The target was a bacterial CheW-like domain-containing protein: MWLTKPQDTQGILEERARLLARPPERKAVIGDVLEVLTFHLGTEYIGIPTEGVHEIQPLSAHRWSRIPCAPDFILGIVNLRGRIYSIMDLTVFWGLPPRPLSEKAHILLVKGGRDNGHPEMELTLLIDDLGKVCRLRLNDLSPVPLTVSPRVQAHVRGVTSDMMMVLDLDSFLSDPNIIVREGE

The starting design was a minibinder of 65 residues: HPKMKMTKEQKKLYKILEKHAKKNGMTLIVKENFALIRHGGETYLFPTKEEFLLFLKPFVKAKKQ

Here is the predicted structure of the unmutated complex.
Amino acid sequence: MWLTKPQDTQGILEERARLLARPPERKAVIGDVLEVLTFHLGTEYIGIPTEGVHEIQPLSAHRWSRIPCAPDFILGIVNLRGRIYSIMDLTVFWGLPPRPLSEKAHILLVKGGRDNGHPEMELTLLIDDLGKVCRLRLNDLSPVPLTVSPRVQAHVRGVTSDMMMVLDLDSFLSDPNIIVREGE
Amino acid sequence: HPKMKMTKEQKKLYKILEKHAKKNGMTLIVKENFALIRHGGETYLFPTKEEFLLFLKPFVKAKKQ
């Protein structure tokens, strides 16, 4: 059985419990702050707004199916509690080299984007390893280097000093190129 | 109020967390299958429902001490 040892999990939760039971000592940062969930895609370190994340699931916990004739950036589909979602491989969408599925792969159910009466877009993003949650100041982001492809530039808000690419999730989810159209 | 499914015992523990959070200006974001707690300038991720629910009992114990 693949699981973290019970005492390791208990010790981690007990330490966190002690921390969170104390009143916070730090003042909240006021201003233009973005909270992101971080993860890896190959060698890339990515952050997406937590606001758009609705589920976090290990890929290994779910049966998923390849789709015949789907675009190459669609790994397949997955059923999450009776609803079907695409699994998007963002690295393929960005034109990056293919990589084997990670043993620590997760899917993130994300929702957002779409304007003017259209329902928001919903899909799962394939990630190699789940990171943590960080809070960033928008003024601390650097522009994306001009050497990255236009598809990457189009939906990346900026880069942190530790080389995290911060995705503009609503912009990405509004991109007409991620829509799978029947009969094409 | 949260979509996360809890037993009656877990709901009692969660209410204690919720009261503590209101008193101390913490934010609880409890989704169906994961949770976030903002505590000061940090945000703590509970990536699964099981991890969050298992945290509740140690939290109540730590609060009493």
């Amino acid at each position: 059985m693949w699981l973290t040892k019970p005492q390791d999990t208990q010790g981690i939760l007990e330490e966190r419990a002690r921390l969170l039971a104390r009143p916070p000592e730090r003042k909240a940062v006021i201003g233009d702050v973005l909270e992101v969930l971080t993860f890896h895609l190959g060698t890339e370190y990515i952050g997406i707004p937590t606001e758009g994340v609705h589920e976090i699931q290990p890929l290994s916990a779910h049966r998923w199916s390849r789709i015949p004739c789907a675009p190459d950036f669609i790994l397949g589909i997955v059923n999450l509690r009776g609803r079907i979602y695409s699994i998007m491989d963002l690295t393929v969408f960005w034109g990056l080299p293919p990589r084997p599925l990670s043993e620590k792969a997760h899917i993130l159910l994300v929702k957002g984007g779409r304007d003017n009466g259209h329902p928001e877009m919903e899909l799962t993003l394939l990630i190699d390893d789940l990171g943590k949650v960080c809070r960033l100041r928008l003024n601390d982001l650097s522009p994306v280097p001009l050497t990255v492809s236009p598809r990457v530039q189009a939906h990346v808000r900026g880069v942190t000093s530790d080389m995290m690419m911060v995705l503009d999730l609503d912009s990405f989810l509004s991109d007409p190129n991620i829509i799978v159209r029947e009969g094409e | 109020h949260p979509k996360m499914k809890m037993t009656k015992e877990q709901k009692k523990l969660y209410k204690i967390l919720e009261k503590h959070a209101k008193k101390n200006g913490m934010t609880l974001i409890v989704k169906e299958n994961f949770a976030l707690i903002r505590h000061g300038g940090e945000t703590y991720l509970f990536p699964t429902k099981e991890e969050f629910l298992l945290f509740l009992k140690p939290f109540v114990k730590a609060k009493k001490q």

The site had two main surfaces. On one, a target helix carrying R16, L19, L20 and A21 led into a loop at R22, P23 and P24, and met binder residues including H20, H39, Y44 and F55. On the other, the target's strands offered V133 to binder L45, E35 to binder R38 and T43, and H54 through I56 to binder F34. All structures and binding outcomes described here were predicted by computer, and none was measured.

## Design 1: E42->Q

The replacement E42->Q, in the binder's third strand, was expected to reduce affinity. E42 had made no lasting contact, whereas Q42 lay against target P24 and A28. However, the whole binder shifted: its H20 left target L20 and A21 for T9, and its N24 lost target P23 and met Q10. The new contacts apparently did not repay the displacement, and the starting sequence remained the working design.

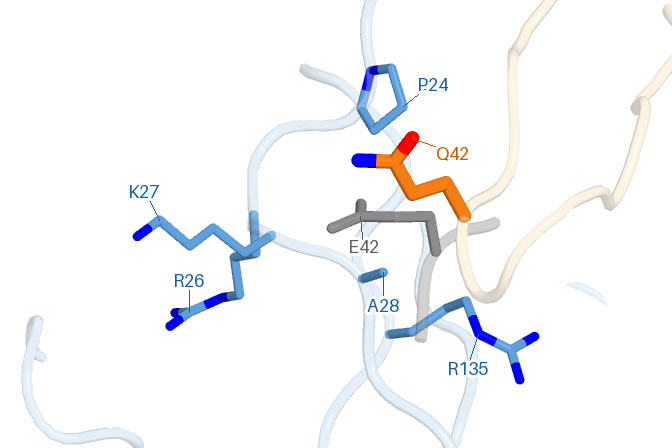
E42->Q near target P24, R26, K27, A28 and R135, with the old side chain gray, the new one orange and target residues blue. Throughout, dashed lines are the polar contacts of just the one model drawn; the text counts only contacts that most of the models share.

## Design 2: H39->D

With H39->D, the modelled interface deteriorated sharply. In the binder's second strand, H39 had rested on target L20 and P24 and hydrogen-bonded to the backbone of R22. The aspartate variant could not be placed reliably, perhaps because a carboxylate is costly to bury beside nonpolar side chains and cannot donate a hydrogen bond. H39 stayed.

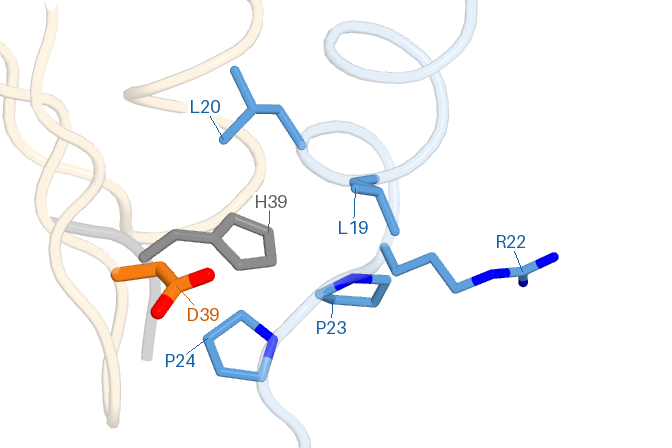
H39->D beside target L19, L20, R22, P23 and P24.

## Design 3: K31->P

K31->P was expected to reduce affinity greatly. From a binder loop, K31 had made a hydrogen bond to the backbone of target V53, and with proline no dependable binding arrangement emerged. Proline has no hydrogen-bond donor and restricts the backbone, so it may have both removed the bond and distorted the loop. Lysine was retained.

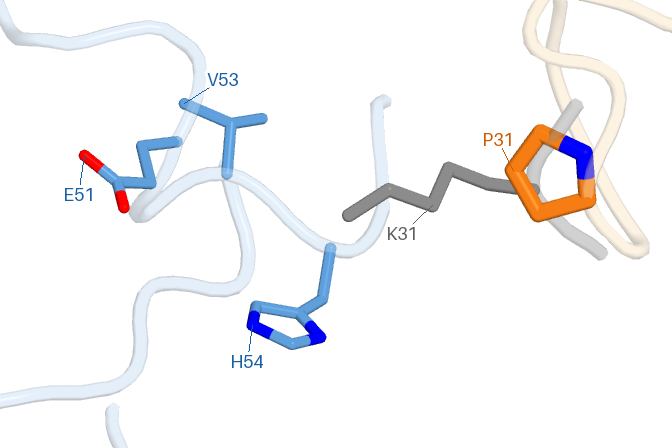
K31->P overlaid on the earlier design's pose, with target E51, V53 and H54.

## Design 4: L45->E

A large deterioration of the modelled interface followed L45->E. In the binder's third strand, L45 had covered target V133 while its backbone bonded to target R16. The variant's position on the target was uncertain. Glutamate could in principle keep the backbone bond, so the likelier problem was a charge pressed against valine. The replacement was dropped.

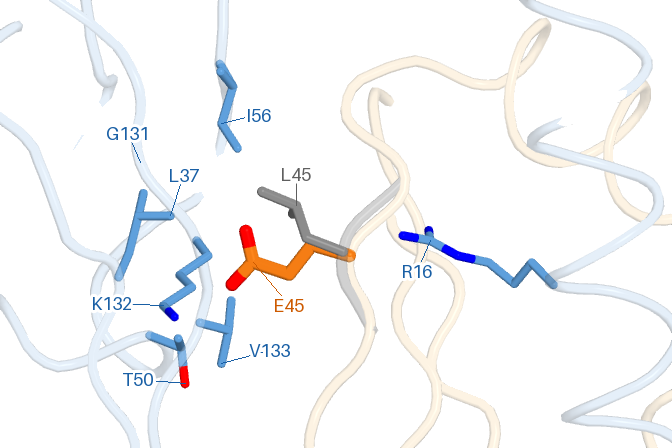
L45->E overlaid on the earlier design's pose, among target residues including R16, L37, I56 and V133.

## Design 5: L54->W

L54->W made the modelled interface much worse and was discarded. L54, in the binder's second helix, had only grazed target L13, yet the tryptophan variant found no convincing placement. That faint contact does not explain so large a loss, although the bulky ring may have lacked room.

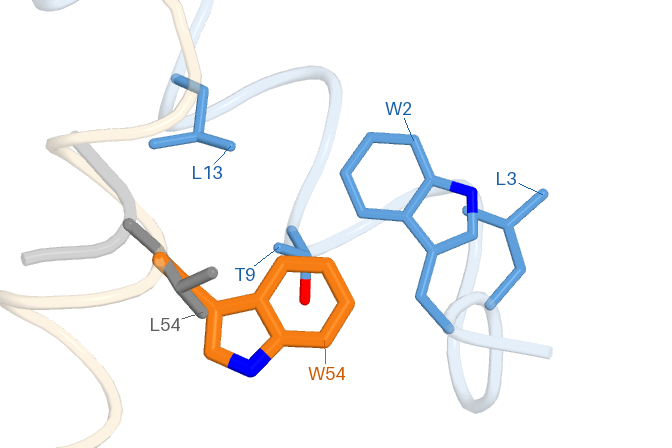
L54->W with target W2, L3, T9 and L13.

## Design 6: G41->D and P58->L

Together, G41->D and P58->L improved the modelled interface. In a binder loop, G41 had only brushed target R135, while D41 lay against target R26. In the second helix, L58 kept proline's contact with target E14 and added L13. Binder E51 and L54 also settled against target L13, though binder N24 lost target P23.

Leucine offers a longer nonpolar side chain and suits a helix better than proline, while aspartate complements a nearby arginine. Either could have helped, since neither was tested alone. Both entered the working design.

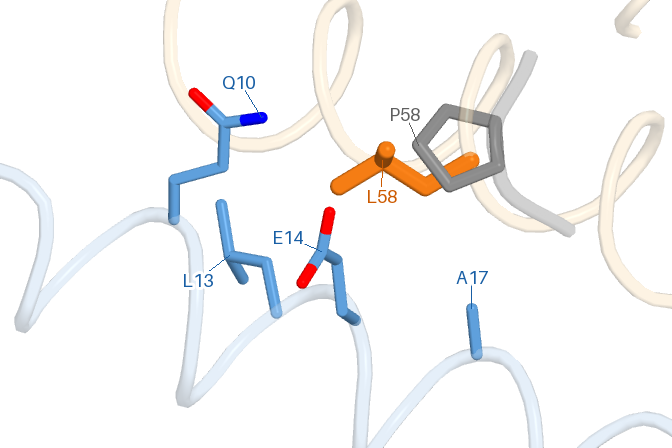
P58->L facing target Q10, L13, E14 and A17.

## Design 7: K31->R

K31->R left predicted affinity essentially unchanged. Arginine preserved lysine's hydrogen bond to the backbone of target V53 and added one to that of target E51. Either long, positive donor seemed to serve, and the extra bond brought no evident benefit. The working design kept K31.

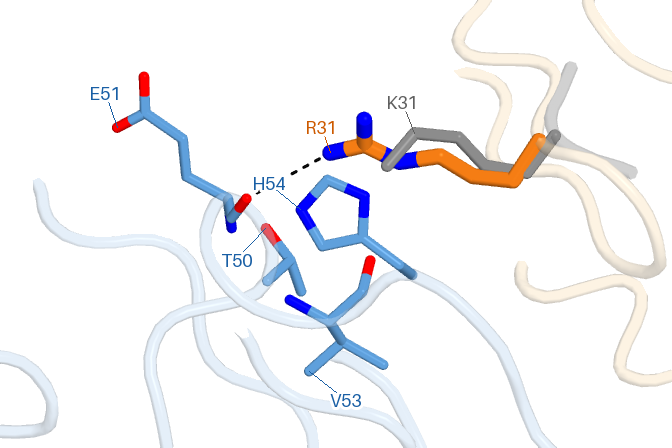
K31->R near target T50, E51, V53 and H54.

## Design 8: H39->P

The modelled interface deteriorated severely with H39->P. Histidine's contacts with target L20, R22 and P24 gave way to a complex too uncertain to interpret. Proline cannot donate a hydrogen bond and fits poorly in most strands, so it plausibly disturbed the binder's own sheet as well. It was not adopted.

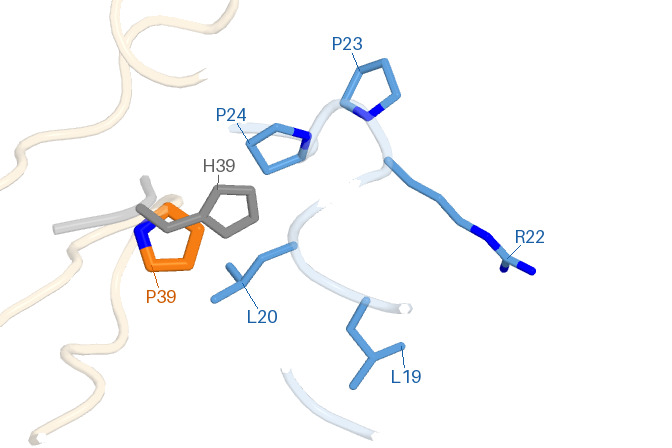
H39->P alongside target L19, L20, R22, P23 and P24.

## Design 9: N33->M and P47->M

The paired loop replacements N33->M and P47->M were expected to reduce affinity. Binder N33 had hydrogen-bonded to the backbone of target I56, whereas M33 leaned on target E55 and R81. M47 kept proline's contact with target L130 and added I56. Elsewhere, binder K31 gained a bond to the backbone of target T50, but binder E32 and E51 lost their packing against target R81 and T9, respectively.

A nonpolar methionine between charged residues may have been a poor trade, but the two effects could not be separated. Neither replacement was kept.

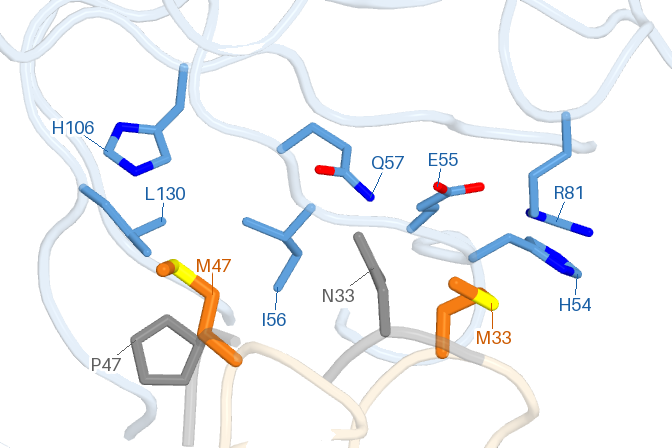
N33->M and P47->M with target residues including E55, I56, R81 and L130.

## Design 10: H39->N

H39->N was expected to enhance affinity and joined the working design. Asparagine exchanged histidine's packing and its bond to the backbone of target R22 for a bond to the backbone of target P24. Binder N24 and M26 now met target P23, and binder H20 bonded to the backbone of target A21, although binder D41 lost target R26. A neutral hydrogen-bonding group may have let the target loop fit more closely against these neighbors.

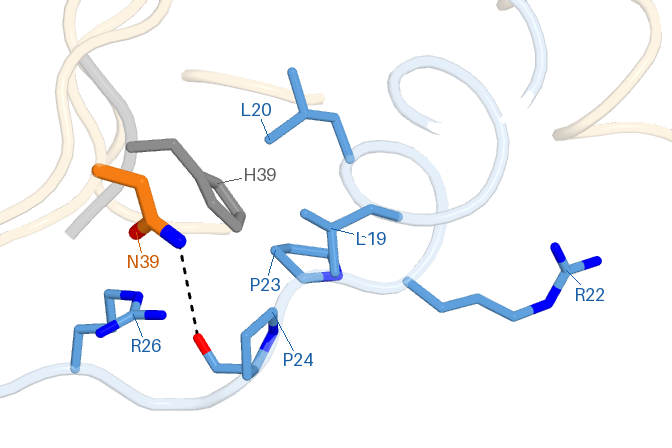
H39->N with target L19, L20, R22, P23, P24 and R26.

## Design 11: E51->F

Predicted affinity fell steeply with E51->F. In the binder's second helix, E51 had lain against target T9 and L13, and the phenylalanine variant had no well-defined position. A nearby leucine evidently did not guarantee that a nonpolar ring would fit. The contacts could not distinguish added bulk from lost charge as the cause, and E51 remained.

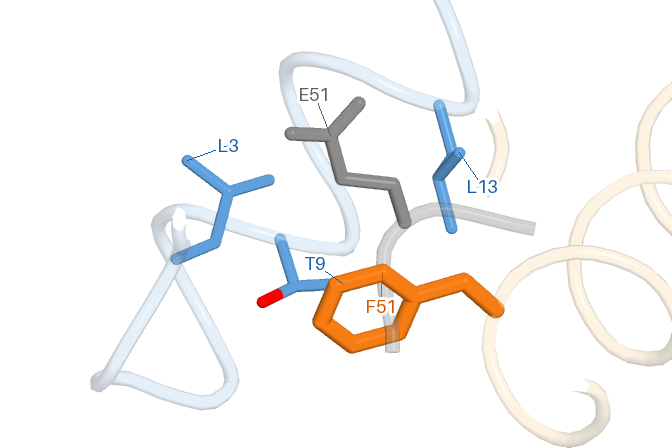
E51->F near target L3, T9 and L13.

## Design 12: E42->D

E42->D caused the modelled interface to deteriorate. By this stage binder E42 rested against target R26, and the shorter D42 formed a salt bridge with it. That seemingly favorable change does not account for the result, and shows that a new salt bridge need not improve a design. Glutamate stayed.

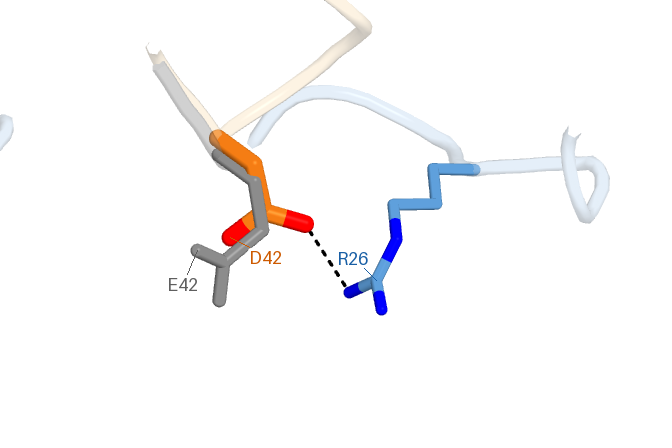
E42->D next to target R26.

## Design 13: N33->D

N33->D was expected to reduce affinity substantially. In the working design, binder N33 had only fleeting contact with target E55, Q57 and R81, and the variant could not be positioned with any certainty. Since aspartate is nearly the same shape, repulsion from target E55 or loss of the amide donor was a plausible cause. The replacement was set aside.

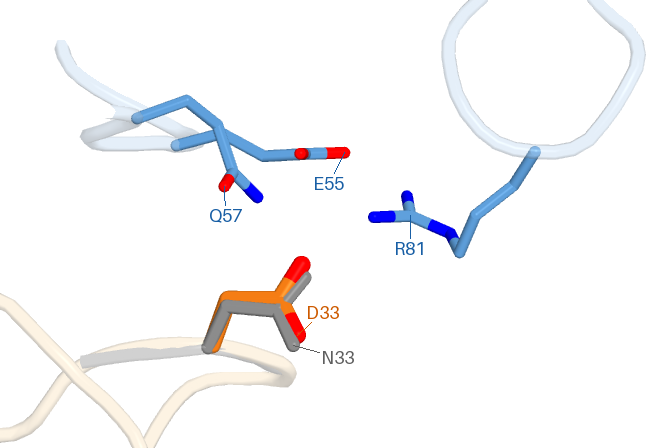
N33->D overlaid on the earlier design's pose, with target E55, Q57 and R81.

## Design 14: E42->A and Y44->D

Combining E42->A with Y44->D made the modelled interface far worse. Binder position 42 lost target R26 and merely skimmed R135. Y44 had spread across target R16, L19 and L20, whereas D44 kept only R16, now with a salt bridge. Binder M26 and N39 gained packing against target P24, but binder N24 and M26 left P23, and binder H20 lost its bond to target A21.

Uncovering the target's leucines probably hurt, though the alanine may have contributed. Both replacements were discarded.

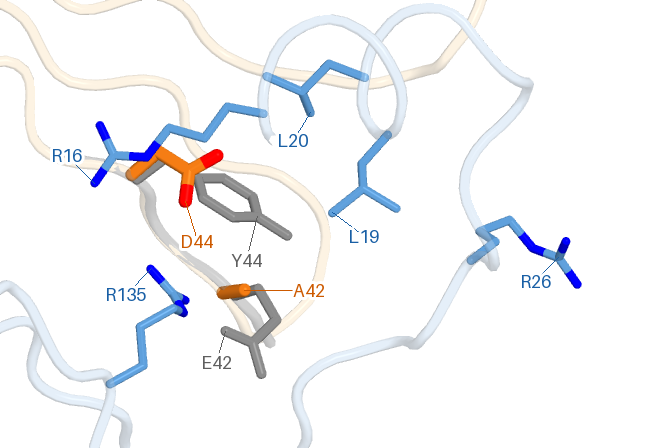
Y44->D and E42->A with target R16, L19, L20, R26 and R135.

## Design 15: N39->Y

With N39->Y, the modelled interface improved. Tyrosine retained a hydrogen bond to the backbone of target P24 and added packing against P23, P24 and R26, while binder M26 reached target L20. Aromatic rings sit well against proline and arginine, so tyrosine probably combined asparagine's neutral hydrogen bonding with broader coverage of the loop. Y39 was carried forward.

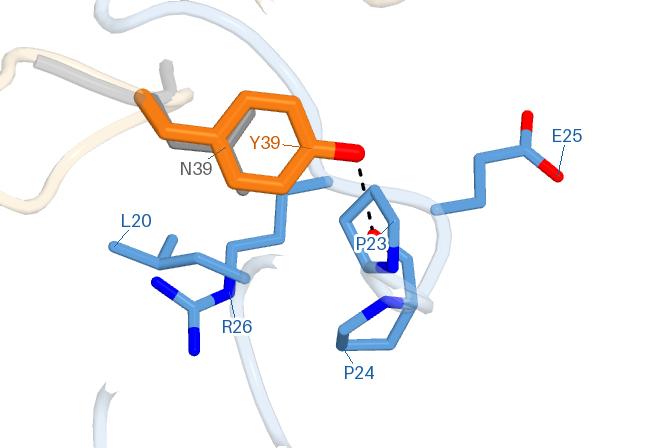
N39->Y with target L20, P23, P24, E25 and R26.

## Design 16: H20->W

H20->W, in the binder's first helix, was expected to reduce affinity. Histidine had bonded to the backbones of target L20 and A21. Tryptophan kept only the L20 bond, while extending its packing from target A21 to R22 and P23. Binder Y39 and F59 also gained target L20. The added surface apparently did not compensate for histidine's polar fit, so H20 stayed.

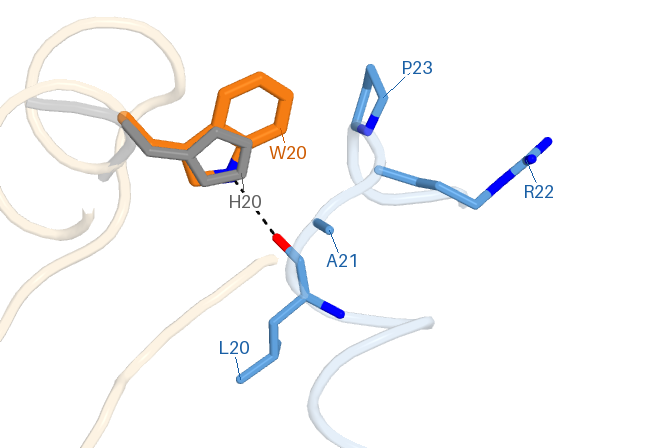
H20->W beside target L20, A21, R22 and P23.

## Design 17: Y44->L

Y44->L brought a marked deterioration of the modelled interface. Leucine still touched target R16 and L20, but lost L19 and the hydrogen bond that tyrosine by then made to target R26. Binder Y39 picked up target L19 and L20, while binder H20 lost its bond to target A21 and binder M26 left target P23. Nonpolar character alone seemed insufficient without tyrosine's reach and hydroxyl, and Y44 was retained.

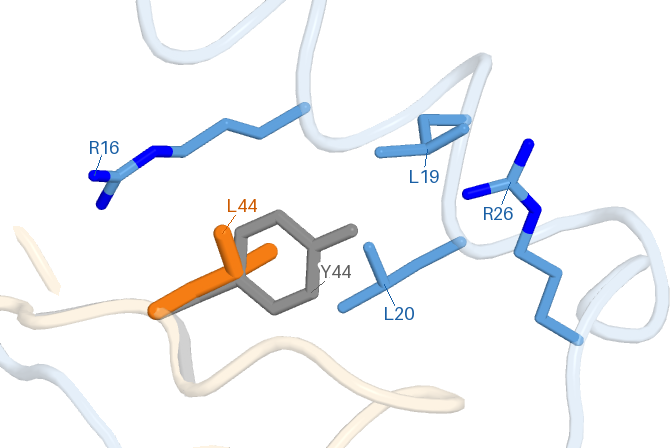
Y44->L among target R16, L19, L20 and R26.

## Design 18: K31->G

K31->G was expected to reduce affinity by a wide margin and was not kept. Glycine lost the bond to the backbone of target V53 and formed no stable contact in its place. Alongside the proline and arginine results, this suggested a need for a long hydrogen-bond donor, although glycine may also have loosened the binder's loop.

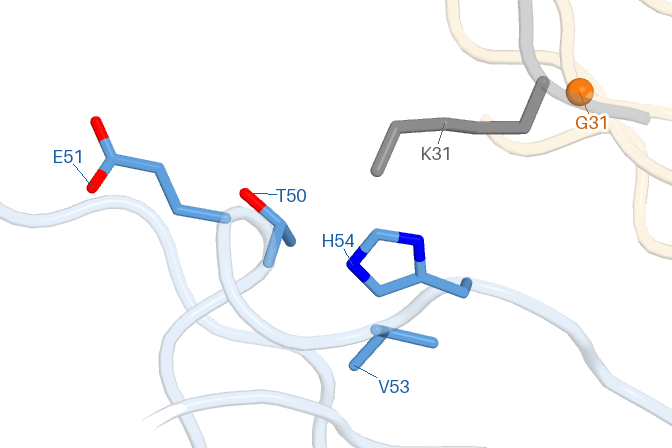
K31->G near target T50, E51, V53 and H54.

## The final design

Design 15 was the best overall: HPKMKMTKEQKKLYKILEKHAKKNGMTLIVKENFALIRYGDETYLFPTKEEFLLFLKLFVKAKKQ

It carried G41->D, P58->L and H39->Y, the last reached by way of asparagine. Its interface was predicted with confidence and was greatly improved over the start.

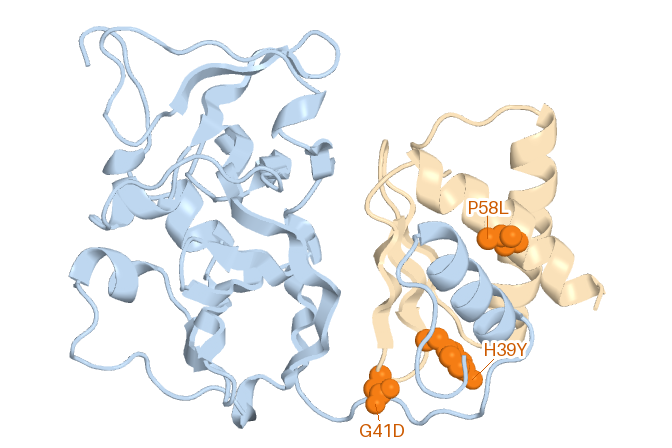
The whole final complex, with the target pale blue, the binder pale orange and side chains that differ from the start as orange spheres.

## What the target wanted

Along the target's helix and adjoining loop, the predictions favored binder side chains that combined packing with hydrogen bonding. Y39 covered target P23, P24 and R26, Y44 spanned target R16, L19 and L20, and H20 bonded to the target backbone. Binder L58, against target L13 and E14, was favored together with D41.

On the other surface, the predictions favored a long, positive donor at binder position 31, neutral asparagine at 33 and nonpolar leucine at 45. Binder F34, R38, T43 and F55 made contacts in both the starting and final complexes, but were never varied.

The predictions argued against negative charge at binder positions 33, 39 and 45, proline at 31 or 39, glycine at 31, and smaller side chains at 44. They also disfavored tryptophan at 20 or 54, phenylalanine at 51, and even conservative replacements of E42. Added contacts were not enough to raise predicted affinity, particularly when existing hydrogen bonds to the target backbone were lost along the way.